Substitutions in a minibinder against a DjlA N-terminal domain-containing protein

The target was a bacterial co-chaperone DjlA N-terminal domain-containing protein, possibly just one domain of it. Its site comprised a helical face and the flanking loops. The binder was a 67-residue minibinder. All structures and binding outcomes here were computer predictions, not measurements.

Target sequence: MKKIESIAYLYASMMNSDDKIATKELESWYKAARKRWPEVTKEDAGNTLKNTLYFLKSQSSSERINNLEIVLKELKTNLKKTELDNLAKDLSDLIQSDGKITVGEINLAGLLRWKLGTDINFN

Starting binder: SEELRKLQLKFPERNFRRVLRRVLRRRNGDSDIDSLTYTIEEFKEIKEAIEEELESQFERKYSHLLQ

Folding the sequences together gives this model.
Amino acid sequence: MKKIESIAYLYASMMNSDDKIATKELESWYKAARKRWPEVTKEDAGNTLKNTLYFLKSQSSSERINNLEIVLKELKTNLKKTELDNLAKDLSDLIQSDGKITVGEINLAGLLRWKLGTDINFN
Amino acid sequence: SEELRKLQLKFPERNFRRVLRRVLRRRNGDSDIDSLTYTIEEFKEIKEAIEEELESQFERKYSHLLQ
């Protein structure tokens, strides 16, 4: 899986819902993607996220867990520690943006800590 | 020992999801824990409770290796 698709998977996992993606969530994804890939258009980044959401919806609960672990392993292998910390910071900003934290977001924070060695910290 | 060190690293990874759900159930009772949201302060409390529970469960399972 390409790096952009792996990061999109993390964002989509937080957004996994039948409802519309909130504008704030979409803007957070665009900001993260264009920071790392300045040549990516909003259209291409948007399509990457949309396709990833469709992929998640096609998965069983066990497949989602397995694929999340594969994605985290790929990110651990392919990103430097500073890049992992920057990703965790971007995700923490998204998570705390409305002051309400879901169980799915707590689960992701634990996985980042225990599989990638980076914490999601608030403040 | 090297085996104990490996167990200490892998135990949280293997048990985090189960411990998370235990901590949330303890906190919220029979509510649908998957539908709840938490404040930032509650998240900090939950994170600490998870770490305590992971340590406690590890000690109970491997107490003979820790002495």
């Amino acid at each position: 899986m390409k790096k952009i698709e792996s990061i999109a998977y993390l964002y989509a996992s937080m957004m996994n819902s039948d409802d519309k993606i909130a504008t704030k969530e979409l803007e957070s994804w665009y900001k993260a993607a264009r920071k790392r890939w300045p040549e990516v258009t909003k259209e291409d980044a948007g399509n990457t996220l949309k396709n990833t959401l469709y992929f998640l919806k096609s998965q069983s609960s066990s497949e989602r867990i397995n694929n999340l672990e594969i994605v985290l392993k790929e990110l651990k292998t392919n990103l430097k520690k500073t890049e992992l910390d920057n990703l965790a910071k971007d995700l923490s900003d998204l998570i705390q943006s409305d002051g309400k934290i879901t169980v799915g977001e707590i689960n992701l924070a634990g996985l980042l800590r225990w599989k990638l060695g980076t914490d999601i910290n608030f403040n | 020992s090297e085996e104990l060190r490996k167990l200490q690293l892998k135990f949280p990874e293997r048990n985090f999801r189960r411990v998370l759900r235990r901590v949330l159930r303890r906190r919220n009772g029979d509510s649908d824990i998957d539908s709840l949201t938490y404040t930032i302060e509650e998240f900090k409390e939950i994170k600490e409770a998870i770490e305590e529970e992971l340590e406690s469960q590890f000690e109970r399972k491997y107490s003979h290796l820790l002495q």

The binder's first helix lay along target residues from Val103 to Lys115, a loop followed the backbone of target Ile101, and the second helix reached target Arg113 and Phe122. Each step made substitutions in the best binder so far, called the baseline.

After Leu20Val and Phe43Met, predicted affinity was far lower, and the binder could not be placed reliably. Leu20 had rested on target Ile106 and Asn107, and Phe43 among target Ile101, Ile106, Ala109 and Phe122. A shorter branch and a flexible chain may have filled these spaces poorly.

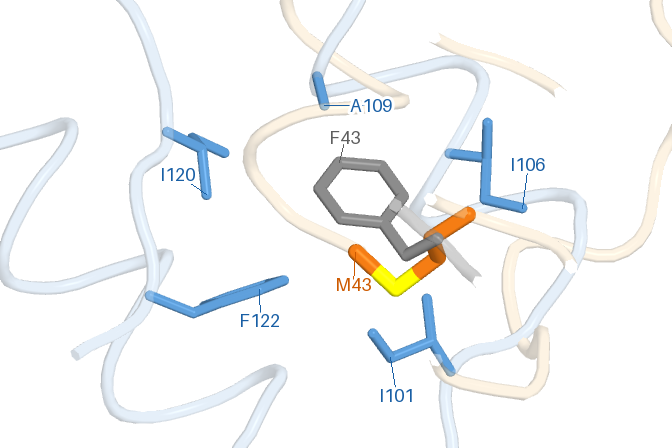
Phe43Met laid onto the earlier pose near target Ile101, Ile106 and Phe122, with the old side chain gray, the new orange and target residues blue. These views use one predicted model apiece and draw its polar contacts as dashes; only those that persist from model to model count as bonds in the text.

The model estimated that Arg17Asp with Thr37Ala diminished binding. Arg17 had leaned on target Ile65, whereas aspartate only grazed target Asn107. Alanine lost threonine's faint contact with target Thr102. Either loss could have contributed.

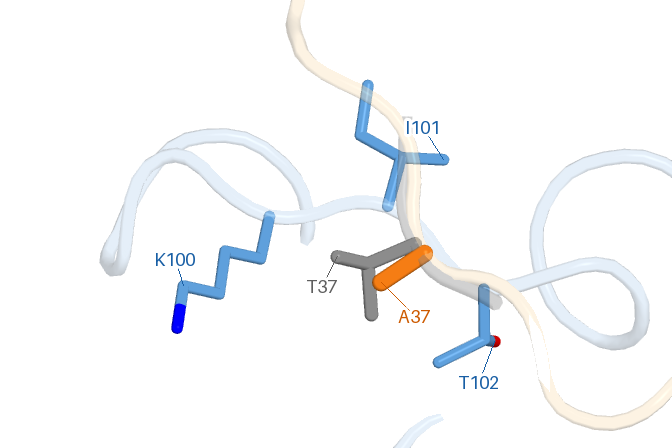
Thr37Ala beside target Lys100, Ile101 and Thr102.

Asp34Leu with Leu54Trp seemed, in the prediction, to hurt binding badly. Position 34 remained peripheral, and Trp54 met target Trp114 as leucine had. However, binder Pro12 left Trp114, and binder Glu13 lost its salt bridge to target Lys115. Other contacts formed nearby, suggesting that the bulky ring had shifted the first helix.

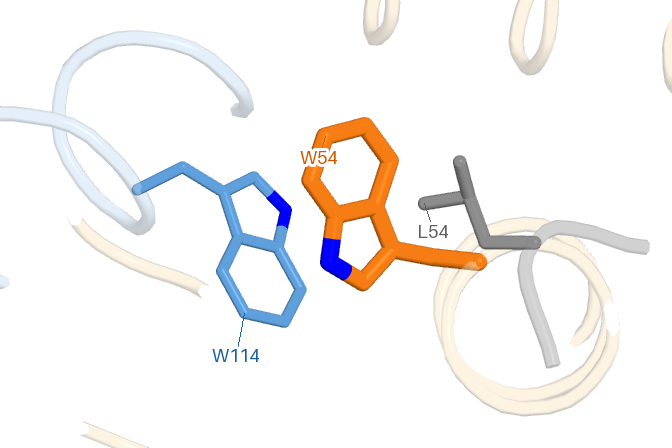
Leu54Trp beside target Trp114.

With Tyr38Met and Thr39Ala, the complex was expected to form far less readily, and no dependable pose emerged. Tyr38 had covered target Ile106 and shared a backbone hydrogen bond with target Ile101, while Thr39 skimmed the target loop. Losing the ring or the threonine may have unsettled this pairing.

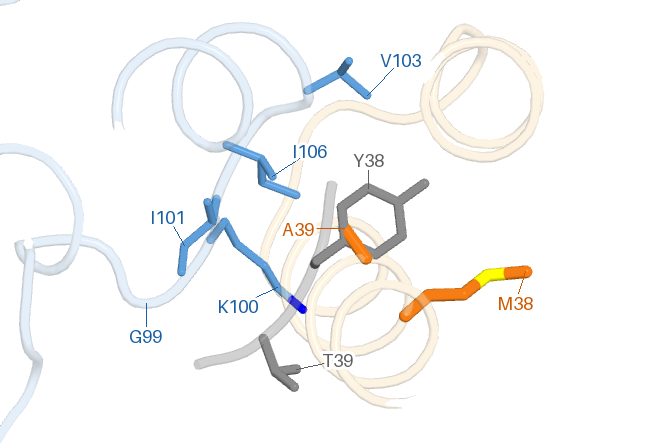
Tyr38Met and Thr39Ala laid onto the earlier pose near target Ile101 and Ile106.

When Asp34Met and Thr37Trp were applied, modelled binding weakened greatly, leaving the pose uncertain. Asp34 had only brushed target Val103, and Thr37 the target's Lys100 to Thr102. Such light contacts did not explain the loss, though tryptophan may have crowded the loop.

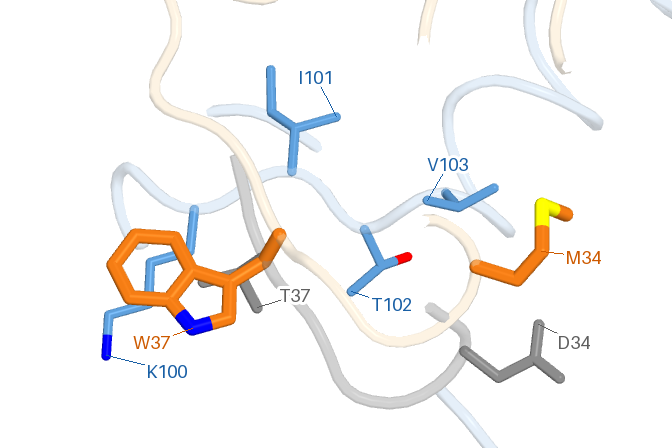
Thr37Trp and Asp34Met with target Lys100 through Val103.

The Thr39Leu and Lys47Leu changes hurt predicted binding severely and gave no trustworthy pose. Lys47, in the second helix, had formed a salt bridge with target Asp119, which leucine could not do. The loop's small polar threonine was also gone, so the cause remained ambiguous.

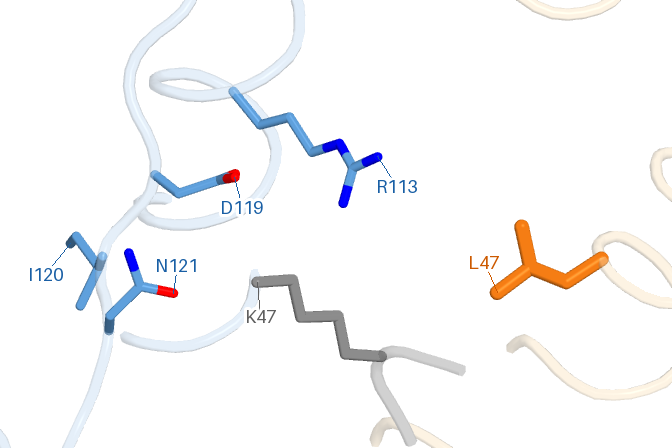
Lys47Leu laid onto the earlier pose near target Arg113 and Asp119.

After Phe16Ser and Ile46Asp, computed affinity was much lower, with no settled placement. Phe16 had covered target Asn107, Gly110 and Trp114, and Ile46 had touched target Ile106. Removing a ring and putting charge against a nonpolar patch were both probably costly.

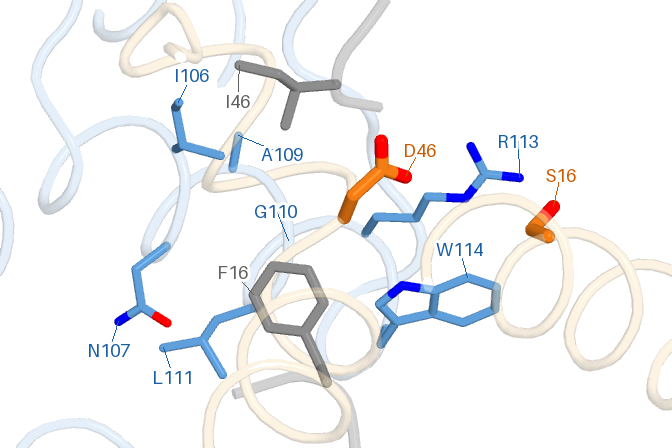
Phe16Ser and Ile46Asp laid onto the earlier pose near target Ile106, Gly110 and Trp114.

The model estimated that Tyr38Phe with Lys44Tyr boosted binding. Phe38 kept the backbone bond to target Ile101 and extended its packing from target Ile106 to Val103. Lys44 had lacked a steady partner, but Tyr44 lay against target Phe122 and hydrogen-bonded to its backbone. These gains plausibly outweighed binder Ile40 parting from target Gln96. Both substitutions entered the baseline.

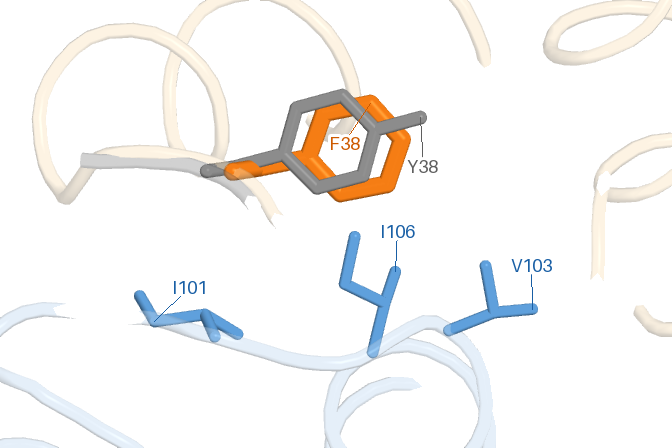
Tyr38Phe beside target Ile101, Val103 and Ile106.

Phe16Asp with Arg17Tyr appeared to damage modelled binding heavily. Tyr17 traded target Ile65 for Val103 and Asn107, but Asp16 no longer covered target Gly110 and Trp114. Binder Glu13 also lost its salt bridge. A ring at 17 apparently could not replace the one at 16.

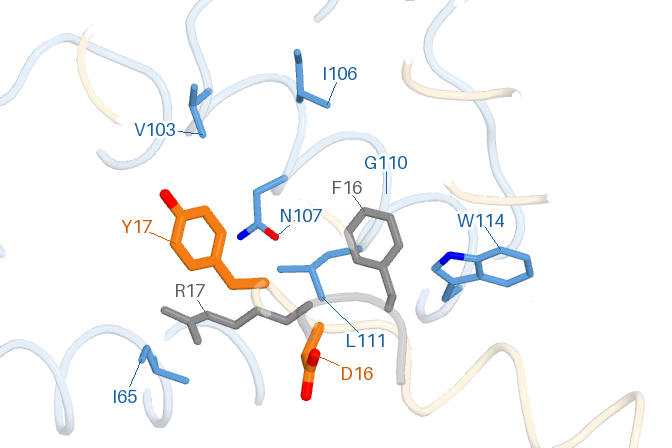
Phe16Asp and Arg17Tyr near target Val103, Asn107 and Trp114.

With Leu24Glu and Thr39Ile, the complex was predicted to form much less readily, and its arrangement was unresolved. Leu24, in the first helix, had rested on target Val103, a poor partner for a carboxylate. Isoleucine also removed the hydroxyl from the loop near target Gly99.

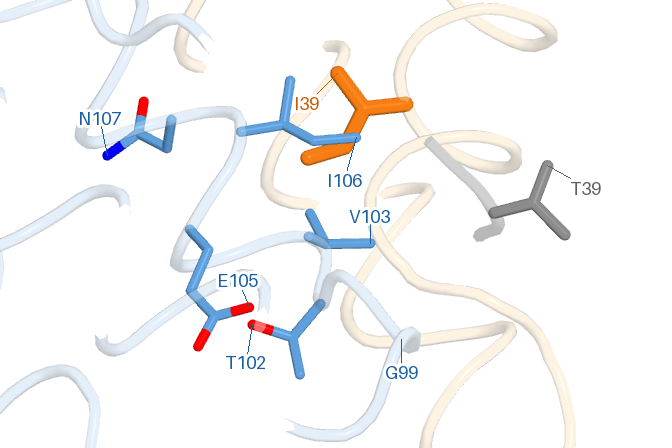
Thr39Ile laid onto the earlier pose near target Gly99 and Thr102.

When Phe38Leu and Ile40Lys were applied, predicted binding weakened sharply. Lys40 stayed on target Phe122 and gained a hydrogen bond to target Gln96. Leu38 kept the backbone bond but no longer reached target Val103, while binder Arg17 and Ile46 lost their packing. The new polar contact apparently did not compensate for a looser fit.

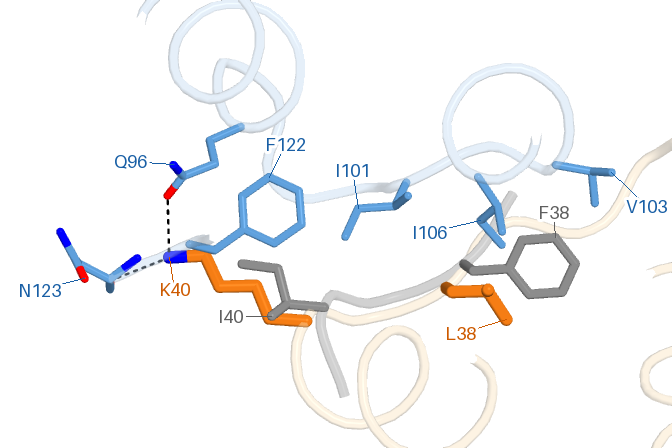
Phe38Leu and Ile40Lys near target Gln96, Val103, Ile106 and Phe122.

The Ile40Val and Tyr44Arg changes hurt computed binding. Valine still met target Phe122, but arginine only grazed it, giving up tyrosine's packing and hydrogen bond. That made position 44 the likelier cause.

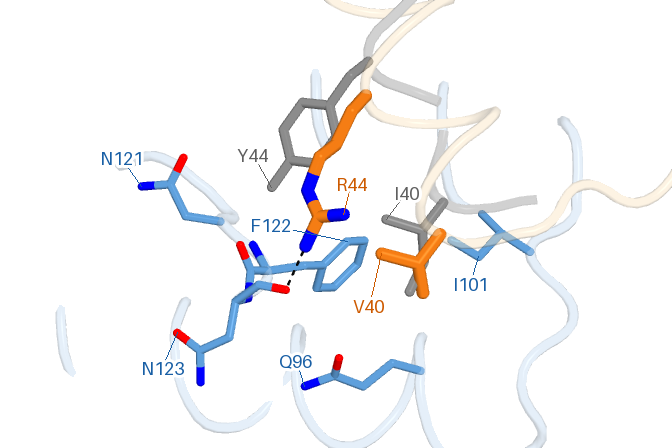
Ile40Val and Tyr44Arg around target Phe122.

After Thr39Leu and Phe43Met, expected affinity was far lower, without a credible pose. Both had appeared in earlier losing pairs. Methionine removed the ring from the target's hydrophobic patch around Ile101 and Phe122, and leucine altered the adjoining binder loop, but their effects could not be separated.

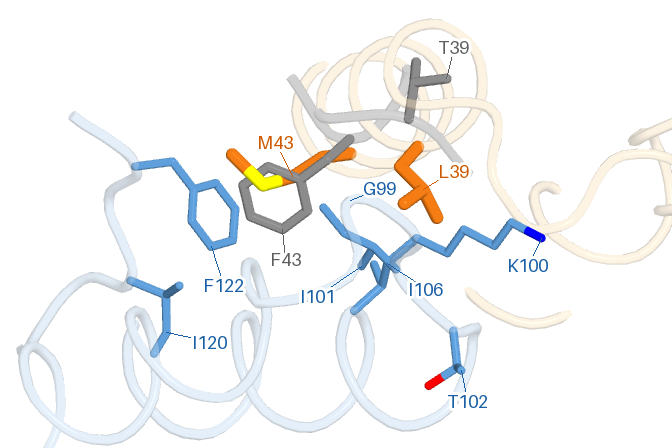
Phe43Met and Thr39Leu laid onto the earlier pose near target Gly99, Ile101 and Phe122.

The model estimated that Pro12Phe with Lys47Arg improved binding. Phe12 offered target Trp114 an aromatic partner in place of proline, and binder Leu9 joined it as Leu54 withdrew. Lys47, by now without its salt bridge, had sat near the like charge of target Arg113. Arg47 did too, but also packed against it and hydrogen-bonded to target Asn121 and the Ile120 backbone, perhaps offsetting the repulsion. Both were carried forward.

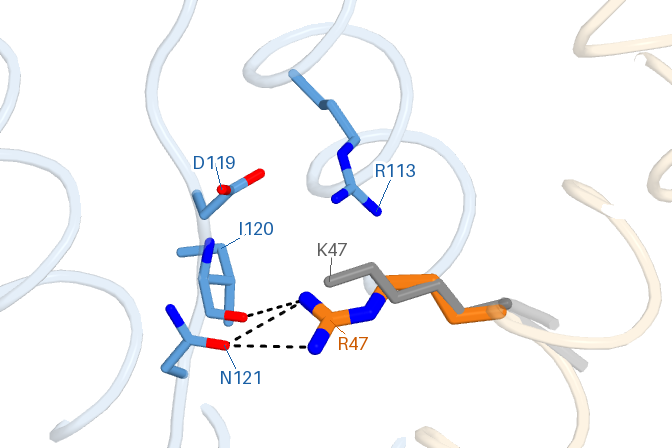
Lys47Arg among target Arg113, Asp119, Ile120 and Asn121.

Leu36Ile with Phe43Arg seemed very harmful to predicted binding, and the model found no reliable placement. Leu36 had only skimmed target Ile101 to Val103. Phe43 had been surrounded by nonpolar target side chains, so burying a charge there was the more plausible problem.

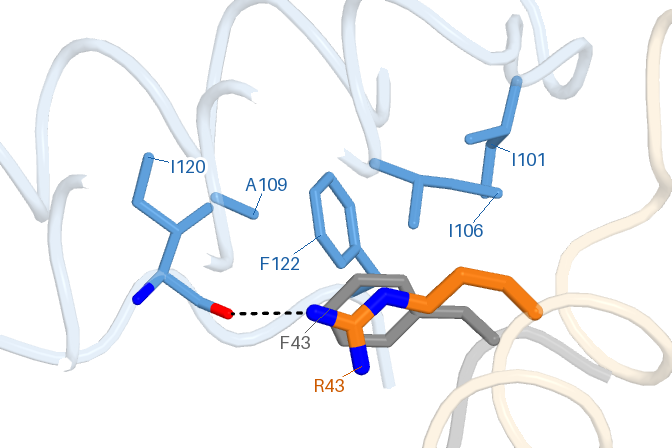
Phe43Arg with target Ile101, Ile106, Ala109, Ile120 and Phe122.

With Phe16Tyr and Arg17Ser, the complex was expected to form more readily. Tyr16 preserved the ring's contacts and added a hydrogen bond to the backbone of target Ile106. Arg17 had by then only brushed the target, whereas the short serine hydrogen-bonded to target Asn107. Binder Glu51 also reached target Trp114, though Phe43 left target Ile120. The pair joined the baseline.

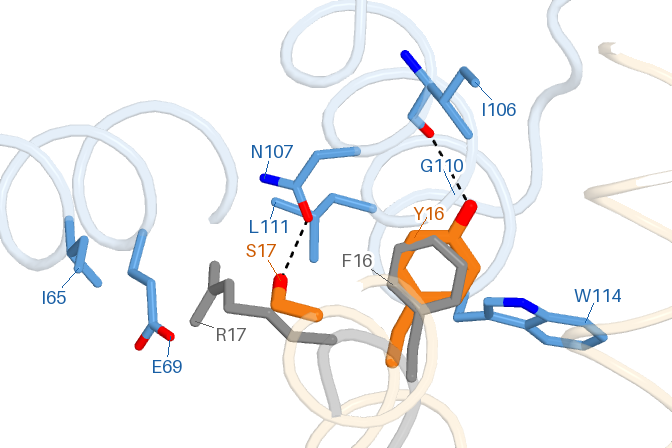
Phe16Tyr and Arg17Ser near target Ile106, Asn107, Gly110 and Trp114.

When Leu20Met and Phe43Tyr were applied, predicted binding persisted about unchanged. Met20 kept leucine's partners and added target Val103, while Tyr43 occupied the same patch as phenylalanine. Binder Tyr16 gained contact with target Leu111, but binder Thr37 and Arg47 lost some packing. Retaining a long nonpolar chain and a ring probably made the pair tolerable. The baseline was kept.

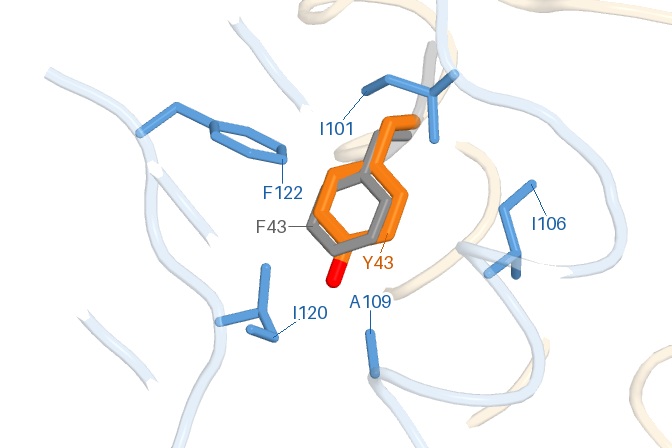
Phe43Tyr among target Ile101, Ile106, Ala109, Ile120 and Phe122.

The best design carried Pro12Phe, Phe16Tyr, Arg17Ser, Tyr38Phe, Lys44Tyr and Lys47Arg. It was predicted to bind far better than the starting binder, with a confidently modelled interface.

Final binder: SEELRKLQLKFFERNYSRVLRRVLRRRNGDSDIDSLTFTIEEFYEIREAIEEELESQFERKYSHLLQ

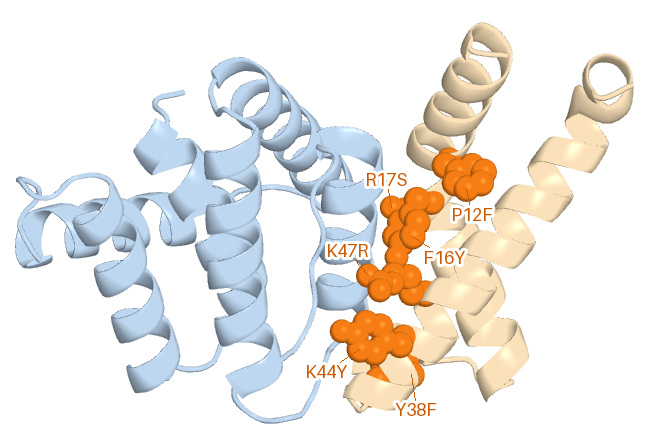
The final complex, with the target pale blue, the binder pale orange and side chains that differ from the start as orange spheres.

Because substitutions came in pairs, individual preferences remained inferences. The predictions favored aromatic binder residues at 12 and 16 against target Trp114, at 38 over target Val103 and Ile106, at 43 in the patch between target Ile101 and Phe122, and at 44 against Phe122. Nonpolar chains suited binder positions 20, 24, 40 and 46. Around this core, the favored design had hydrogen bonds from Tyr16, Ser17, Tyr44 and Arg47, the backbone pairing of 38 with target Ile101, and salt bridges from Glu13 and Glu51 to target Lys115 and Arg113.

The predictions argued against removing the rings, placing charge on the hydrophobic patches, or putting tryptophan at binder positions 37 or 54. They also favored leaving Thr39 alone, since every pair that replaced it lost a reliable pose, despite its light contact with the target.